# Exploring a minibinder's interface with a Pedobacter lipocalin-like protein

The starting design is an 80-residue minibinder modelled against a lipocalin-like domain-containing protein from Pedobacter, possibly just one domain of it.

Target: MLKTRLNIFLTIFFLWTLSSCHPLGCSWDFGYTQLKVEPNESKLIGIYILSEKSKSYLKDHGLNPEICILKLNADKSFNLENVPSSISNDDLKGSDGTQNKYGTWSVSCDKSYDCMIELQGTCVVPLCEKDDRISIPITIGDGDECNGIVFEKR

Starting design: MREYENLIARRRFRLFGMKIEVFVYEEDGYYAIELIVKYRDRTYLADYYYNKETGELRRVPYSQAPLSKRFVYFLIRLVL

Folding the sequences together gives this model.
Amino acid sequence: MLKTRLNIFLTIFFLWTLSSCHPLGCSWDFGYTQLKVEPNESKLIGIYILSEKSKSYLKDHGLNPEICILKLNADKSFNLENVPSSISNDDLKGSDGTQNKYGTWSVSCDKSYDCMIELQGTCVVPLCEKDDRISIPITIGDGDECNGIVFEKR
Amino acid sequence: MREYENLIARRRFRLFGMKIEVFVYEEDGYYAIELIVKYRDRTYLADYYYNKETGELRRVPYSQAPLSKRFVYFLIRLVL
Repeated sequence: MLKTRLNIFLTIFFLWTLSSCHPLGCSWDFGYTQLKVEPNESKLIGIYILSEKSKSYLKDHGLNPEICILKLNADKSFNLENVPSSISNDDLKGSDGTQNKYGTWSVSCDKSYDCMIELQGTCVVPLCEKDDRISIPITIGDGDECNGIVFEKR
Repeated sequence: MREYENLIARRRFRLFGMKIEVFVYEEDGYYAIELIVKYRDRTYLADYYYNKETGELRRVPYSQAPLSKRFVYFLIRLVL
């Protein structure tokens, strides 16, 4: 029999588990370790393609994952090609189709936030790695909906 | 010049393997709320505006934390 003092913990635990979609994280985002020290810029420059789970995400939304690309250029410019329009982090906004985006990229690292990469005008997201590959997970929409894509450096 | 020293609450929670820090800043008519969530070698950031009169919680763009608005309301009630 549960004691009265456990009712408070059970109530909090119940609210936590039922009202949060994914308190332990999201499957599309699993296994990527955030960098804590800024990597050499030469490791960042290049072409990034979608992870296998991200390809499935695009296919499920009627989009073509094979032409969805992120390029980070040496002049600090970036190109996003044929990416879901929904990667723009507008409040509560969803969008159909794809878009192209361009701008400048930059990386910042500190103890509180670890390493983040900014794609100017588009997003500020964690800079990660998996299996020695630089990886850039991008949340789509609200974080609690557990939608997102990961760009992995080729 | 804007005033940046309006921090009125700072709380730390450890739940389900997550370390959550909540910062609440008092502004004119609303609270600005910053969450830093650390989980499995990842850091998730989320920012909210809480309207003092209506109780409306508005997510700031670029928030990544996988936390529902209902759960964030719960945390706000604990830190106020």

The binder's third and fourth strands lie against the target's Leu24, Asp29, Gln34 and the stretch from Ser112 to Met116. Its fifth strand and the following loop reach the target's Thr122, Cys123, Thr139 and Asp142. All structures and outcomes here are model predictions, untested by experiment.

Each mutant changes the binder and is compared with the working design, the best one so far.

## The central strands and nearby loops

What happens with Gln64Arg, at a loop residue resting against the target's Thr139? The mutant is predicted to bind about equally well and is set aside. Arginine hydrogen-bonds to the target backbone at Ile87 and Thr139 and reaches Cys123 and Val125. The binder's Arg59 loses its salt bridge, however, so gains and losses may cancel.

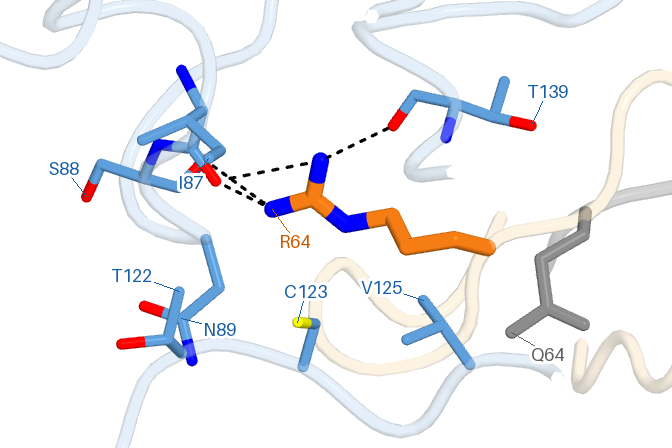
Gln64Arg near the target's Ile87, Cys123, Val125 and Thr139, with the old side chain gray, the new one orange and target residues blue. Dashes in these pictures mark polar contacts in a single prediction; the text follows the consensus of the predictions, so the two can differ.

How does Arg42Tyr fare in the fourth strand, where arginine forms a salt bridge with the target's Asp29 and touches its Gln34 and Cys128? Predicted binding is far worse. The model cannot place this mutant reliably. Tyrosine has no positive charge to pair with the aspartate, which probably matters.

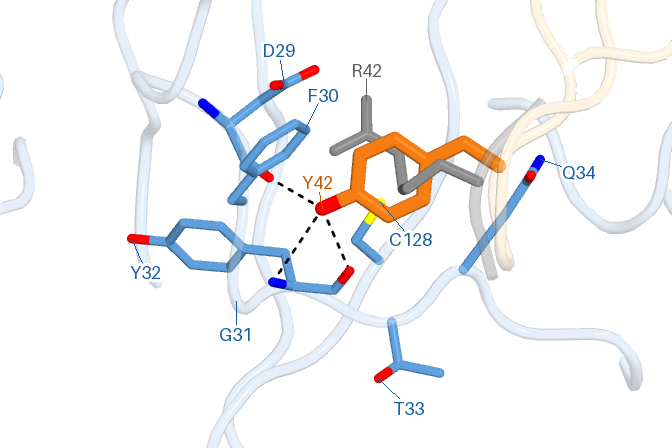
Arg42Tyr beside the target's Asp29, Gln34 and Cys128.

What follows from Asp41Gly, at a loop residue that touches the target's Thr33 and makes a backbone hydrogen bond with its Gln34? This mutant is predicted to bind worse. Glycine only grazes that glutamine, and the binder's Glu34 loses its hydrogen bond to the target's Tyr113. Glycine's flexibility may loosen a turn that positions the backbone for bonding.

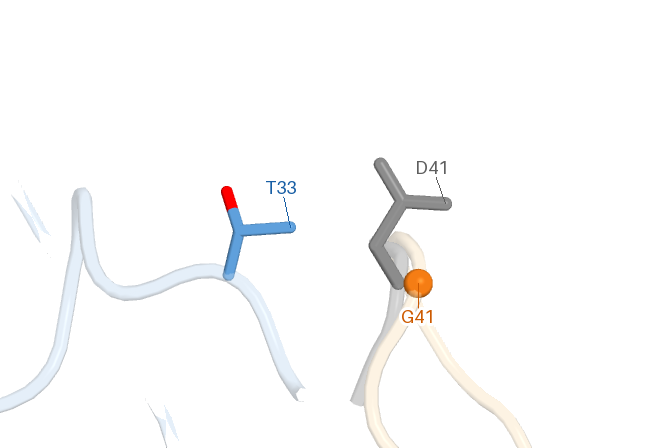
Asp41Gly next to the target's Thr33.

What does Ser68Asn do at a loop position in faint contact with the target's Ser19, Ser20 and Asp144? Predicted binding hardly moves, so serine stays. Asparagine settles against the target's Pro23 with a backbone-to-backbone hydrogen bond. That bond needs no particular side chain, which may explain why either small polar residue serves.

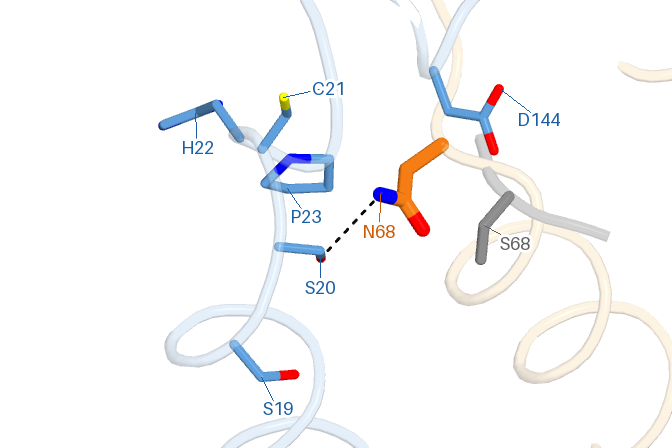
Ser68Asn among the target's Ser19, Ser20, Pro23 and Asp144.

What comes of Tyr39Phe + Phe71Glu, when the strand tyrosine lies against the target's Leu24 and the helix phenylalanine has no consistent partner on the target? The pair is predicted to bind far worse, and no dependable complex emerges. Replacing a hydrophobic ring with a charge could disturb the binder's helix, but the lost tyrosine hydroxyl cannot be ruled out.

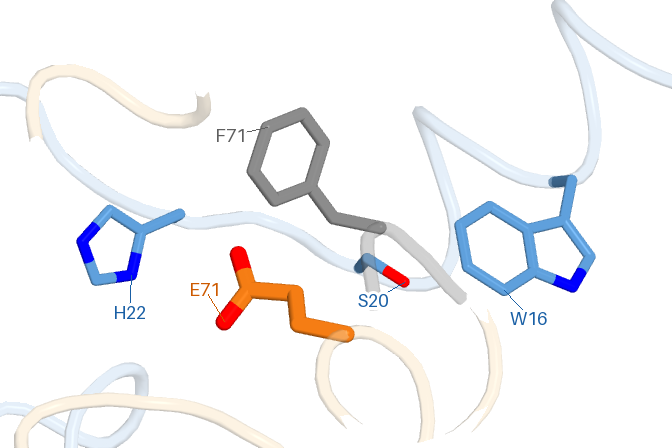
Phe71Glu near the target's Trp16, Ser20 and His22.

## The fifth strand and the target's charged surfaces

What is the effect of Met1Leu + Arg59Tyr, where methionine makes no lasting target contact and arginine forms a salt bridge with the target's Asp142? The mutant is predicted to bind better and becomes the working design. Leucine brushes the target's Tyr113 and Val124, while tyrosine lies against its Asp142. The binder's Pro66 and Arg70 also meet the target's Gly25 and Trp16, respectively. That salt bridge appears dispensable, though neither mutation can take sole credit.

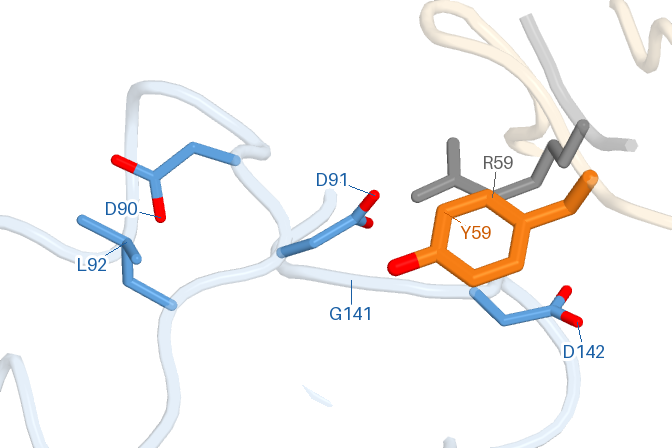
Arg59Tyr beside the target's Asp90, Gly141 and Asp142.

How does the third strand respond to Lys38Met, given that lysine forms a salt bridge with the target's Asp114 and hydrogen-bonds to its backbone at Lys111 and Ser112? The prediction is for far worse binding. No trustworthy arrangement is found. Methionine is similarly long but lacks the ammonium group, suggesting that this site needs the charged, hydrogen-bonding tip.

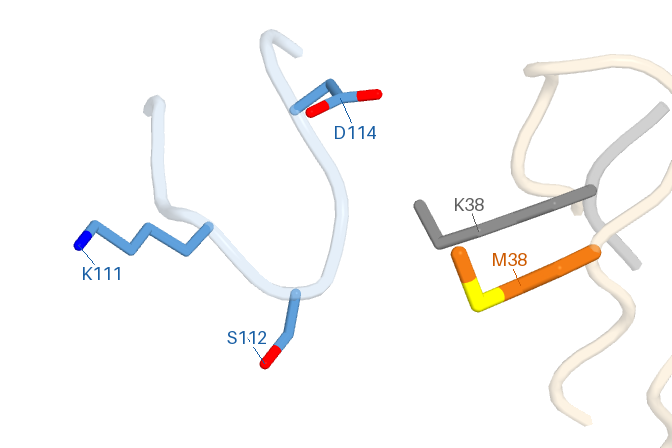
Lys38Met facing the target's Lys111, Ser112 and Asp114.

What about Asp41Gly + Tyr59Arg, replacing the aspartate at the target's Thr33 and Gln34 and the tyrosine at its Asp142? Together they are predicted to bind far worse. Glycine again makes minimal contact, arginine pairs with the target's Asp90 instead, and the binder's Pro66 and Arg70 lose their recent contacts. Asp41Gly alone cost less, hinting that the reversion adds to the loss, although the working design has changed since then.

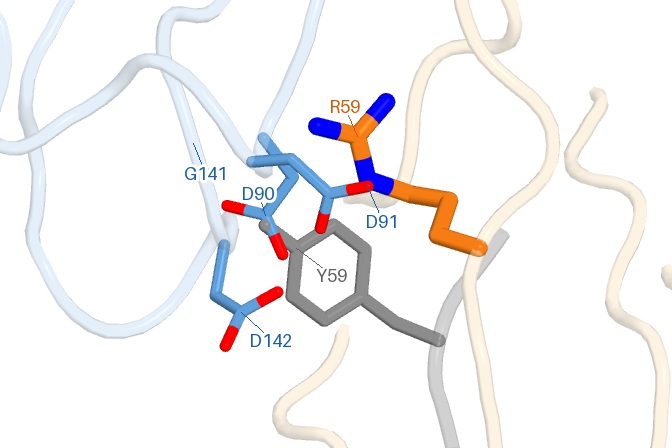
Tyr59Arg near the target's Asp90 and Asp142.

Where does Lys38Ala lead, shortening the side chain that reaches the target's Lys111, Ser112 and Asp114? It is predicted to bind far worse. Alanine makes no sustained target contact, and the binder's Arg42 loses a hydrogen bond to the backbone of the target's Asp29. Long and short nonpolar replacements both do poorly, pointing again to lysine's charged end.

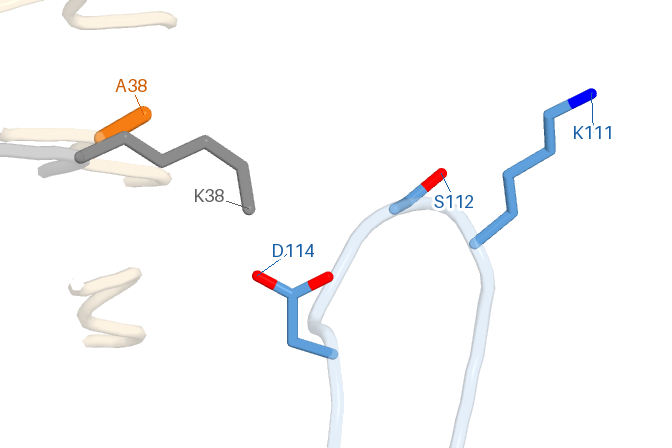
Lys38Ala opposite the target's Lys111, Ser112 and Asp114.

How does Arg42Tyr behave in this working design, where arginine holds both the side chain and backbone of the target's Asp29? Binding is again predicted to be far worse. The binder's placement is uncertain, consistent with a rigid, neutral ring being unable to reproduce those interactions.

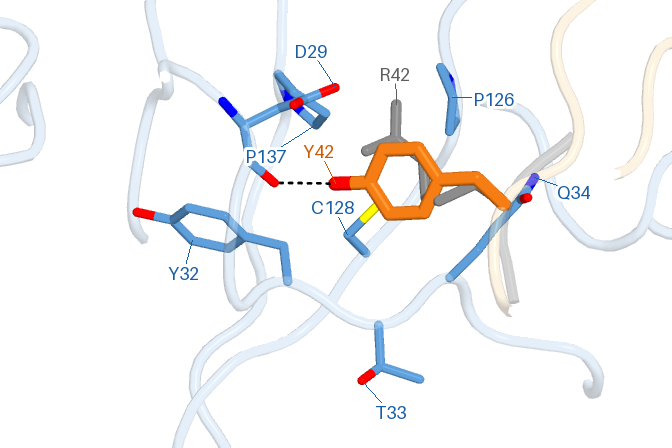
Arg42Tyr with the target's Asp29, Gln34 and Cys128.

## Around the target's Leu24 and Tyr113

What changes with Leu67Ile, at a loop residue that only skims the target's Asp144? This mutant is predicted to bind far better and takes over as the working design. Isoleucine sits against the target's Leu24, as does the binder's Val37, while the binder's Pro66 reaches the target's Asp29. The binder's Leu45 loses contact with the target's Met116. Branching closer to the backbone may shape the loop for a snugger hydrophobic fit.

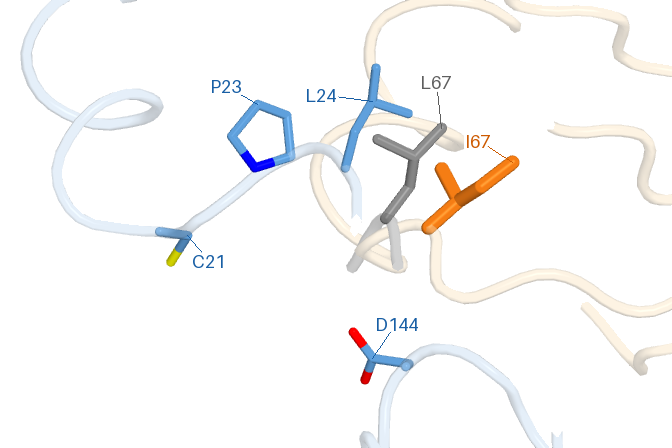
Leu67Ile near the target's Pro23, Leu24 and Asp144.

What results from Tyr44Asp, at a fourth-strand ring that covers the target's Leu24 and Gly25 and hydrogen-bonds to its Asp29? Far worse binding is predicted. The binder shifts, the new aspartate hydrogen-bonds to the target's His22, and the binder's Val37 leaves the target's Leu24. A short acid probably suits neither the hydrophobic patch nor the neighboring negative charge.

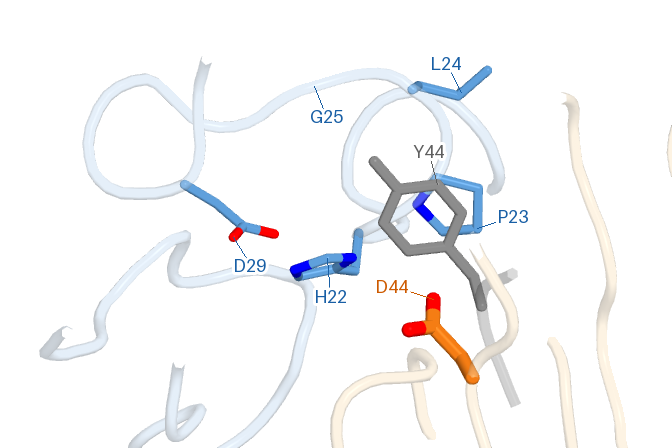
Tyr44Asp beside the target's His22, Leu24, Gly25 and Asp29.

What happens with Thr43Ala, where threonine touches the target's Tyr113, hydrogen-bonds to its Asp114 and uses its own backbone to bond with the target's Gln34? Predicted binding is essentially unchanged, and threonine is retained. Alanine preserves the backbone bond and the contact with the ring, losing the bond to the aspartate. The hydroxyl therefore seems to contribute little.

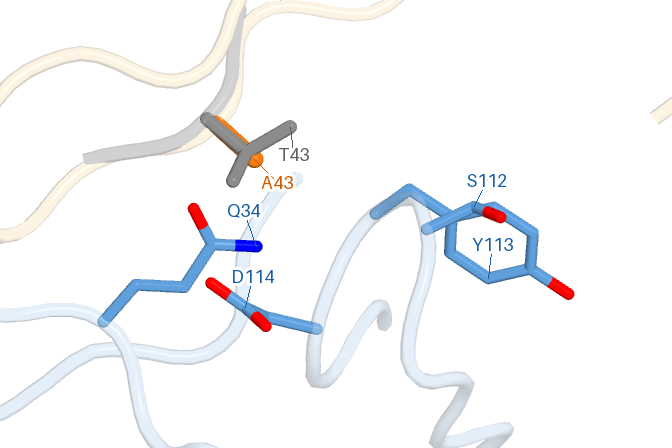
Thr43Ala among the target's Gln34, Tyr113 and Asp114.

## The long loop and its flanking strands and helix

How does Gln64Glu fare, where glutamine touches the target's Thr139 and hydrogen-bonds to the backbone of its Gly141? It is predicted to bind worse. Glutamate stays against the threonine but brings negative charge close to the target's Asp90 and Asp142. Repulsion is a likely cause, fitting the earlier tolerance of arginine here.

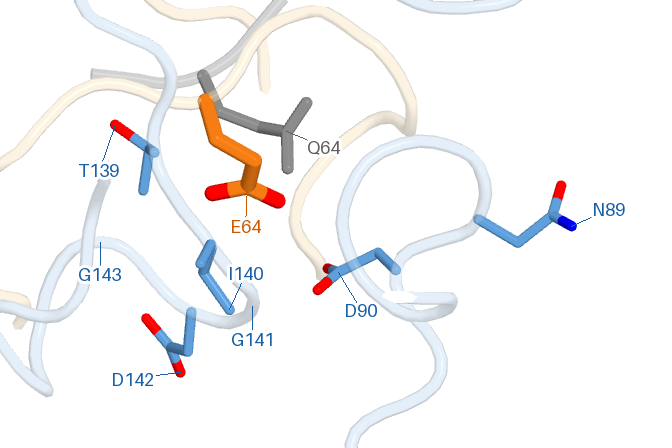
Gln64Glu near the target's Asp90, Thr139 and Asp142.

What do Ala65Lys + Phe74Leu do, when the loop alanine lightly contacts the target's Thr139 and Gly143 and the helix phenylalanine meets its Phe14 and Leu15? The combination is predicted to bind far worse. Lysine forms a salt bridge with the target's Asp90, but leucine has no stable target contact. The binder moves, and its Lys38 loses the salt bridge to the target's Asp114. Either the added bulk or the missing ring could drive that shift.

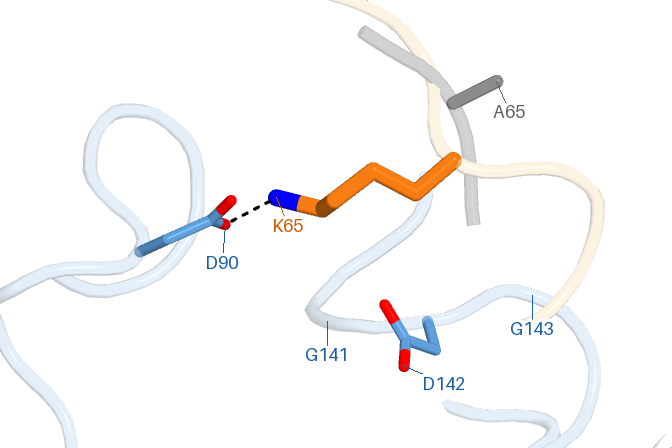
Ala65Lys near the target's Asp90, Gly141 and Gly143, with the old binder laid onto the new pose.

And Arg42Tyr with Ile67 in place, where arginine still engages the target's Asp29, Gln34 and Cys128? Once more, the mutant is predicted to bind far worse. It has no reliable placement, suggesting that the extra hydrophobic contacts cannot compensate for losing this arginine.

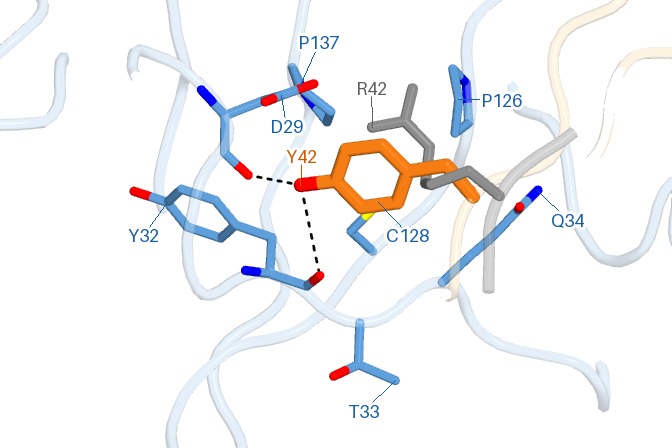
Arg42Tyr alongside the target's Asp29, Gln34 and Cys128.

What is the effect of Val60Ile, at a loop position with no persistent target contact? The mutant is predicted to bind better and becomes the working design. Isoleucine also stays clear of the target, but the binder's Ile36 and Tyr62 gain contacts with the target's Tyr113 and Glu118, respectively. Direct contacts at position 60 do not explain the gain; the larger side chain may support the loop from within.

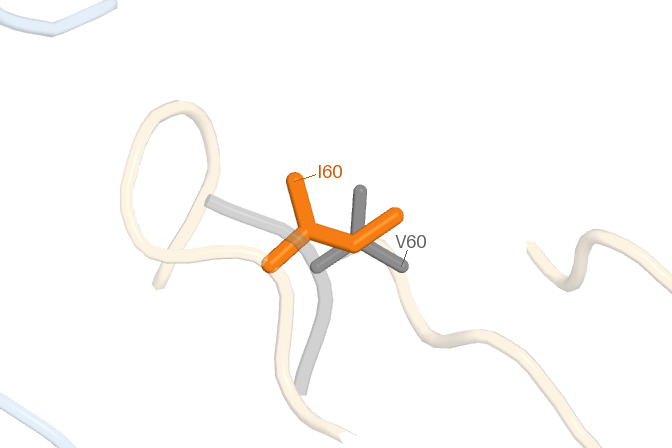
Val60Ile, with no target residue close enough to be drawn.

## What this target wants from a binder

The best design carries Met1Leu + Arg59Tyr + Val60Ile + Leu67Ile. It is predicted to bind far better than the starting design, with a confidently modelled interface.

Final design: LREYENLIARRRFRLFGMKIEVFVYEEDGYYAIELIVKYRDRTYLADYYYNKETGELRYIPYSQAPISKRFVYFLIRLVL

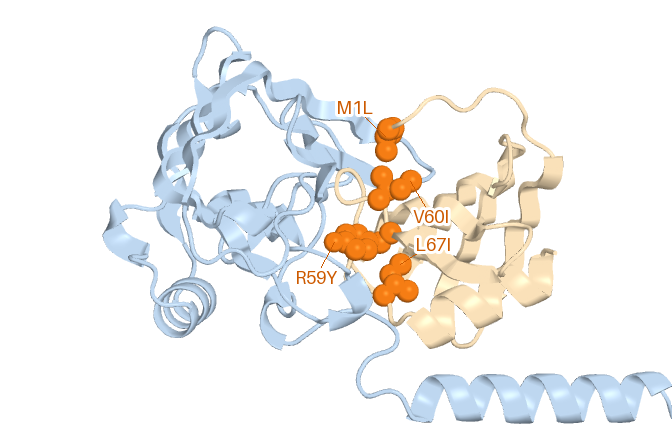
The final complex, with the target pale blue, the binder pale orange and side chains that differ from the start as orange spheres.

The predictions favor two positively charged anchors on the binder's strands: Lys38 facing the target's Asp114, and Arg42 facing its Asp29. Every neutral replacement tried at these positions is predicted to bind far worse.

They also favor hydrophobic cover for the target's Leu24, supplied by the binder's Met18, Val37, Tyr39, Tyr44, Ile67 and Phe71. The clearest preferences are isoleucine over leucine at position 67 and tyrosine over aspartate at 44. Away from the target, isoleucine is preferred to valine at 60. Leu1 and Tyr59 are favored as a pair, while positions 43 and 68 tolerate the small substitutions tried.

The models argue against glycine at binder position 41 and acidic side chains at 44 or 64. They also disfavor Tyr39Phe + Phe71Glu and Ala65Lys + Phe74Leu, without showing which member of each pair is responsible. Extra salt bridges to the target's Asp90 bring no evident benefit, so the predictions favor preserving the existing anchors and fitting nonpolar side chains closely around the target's Leu24.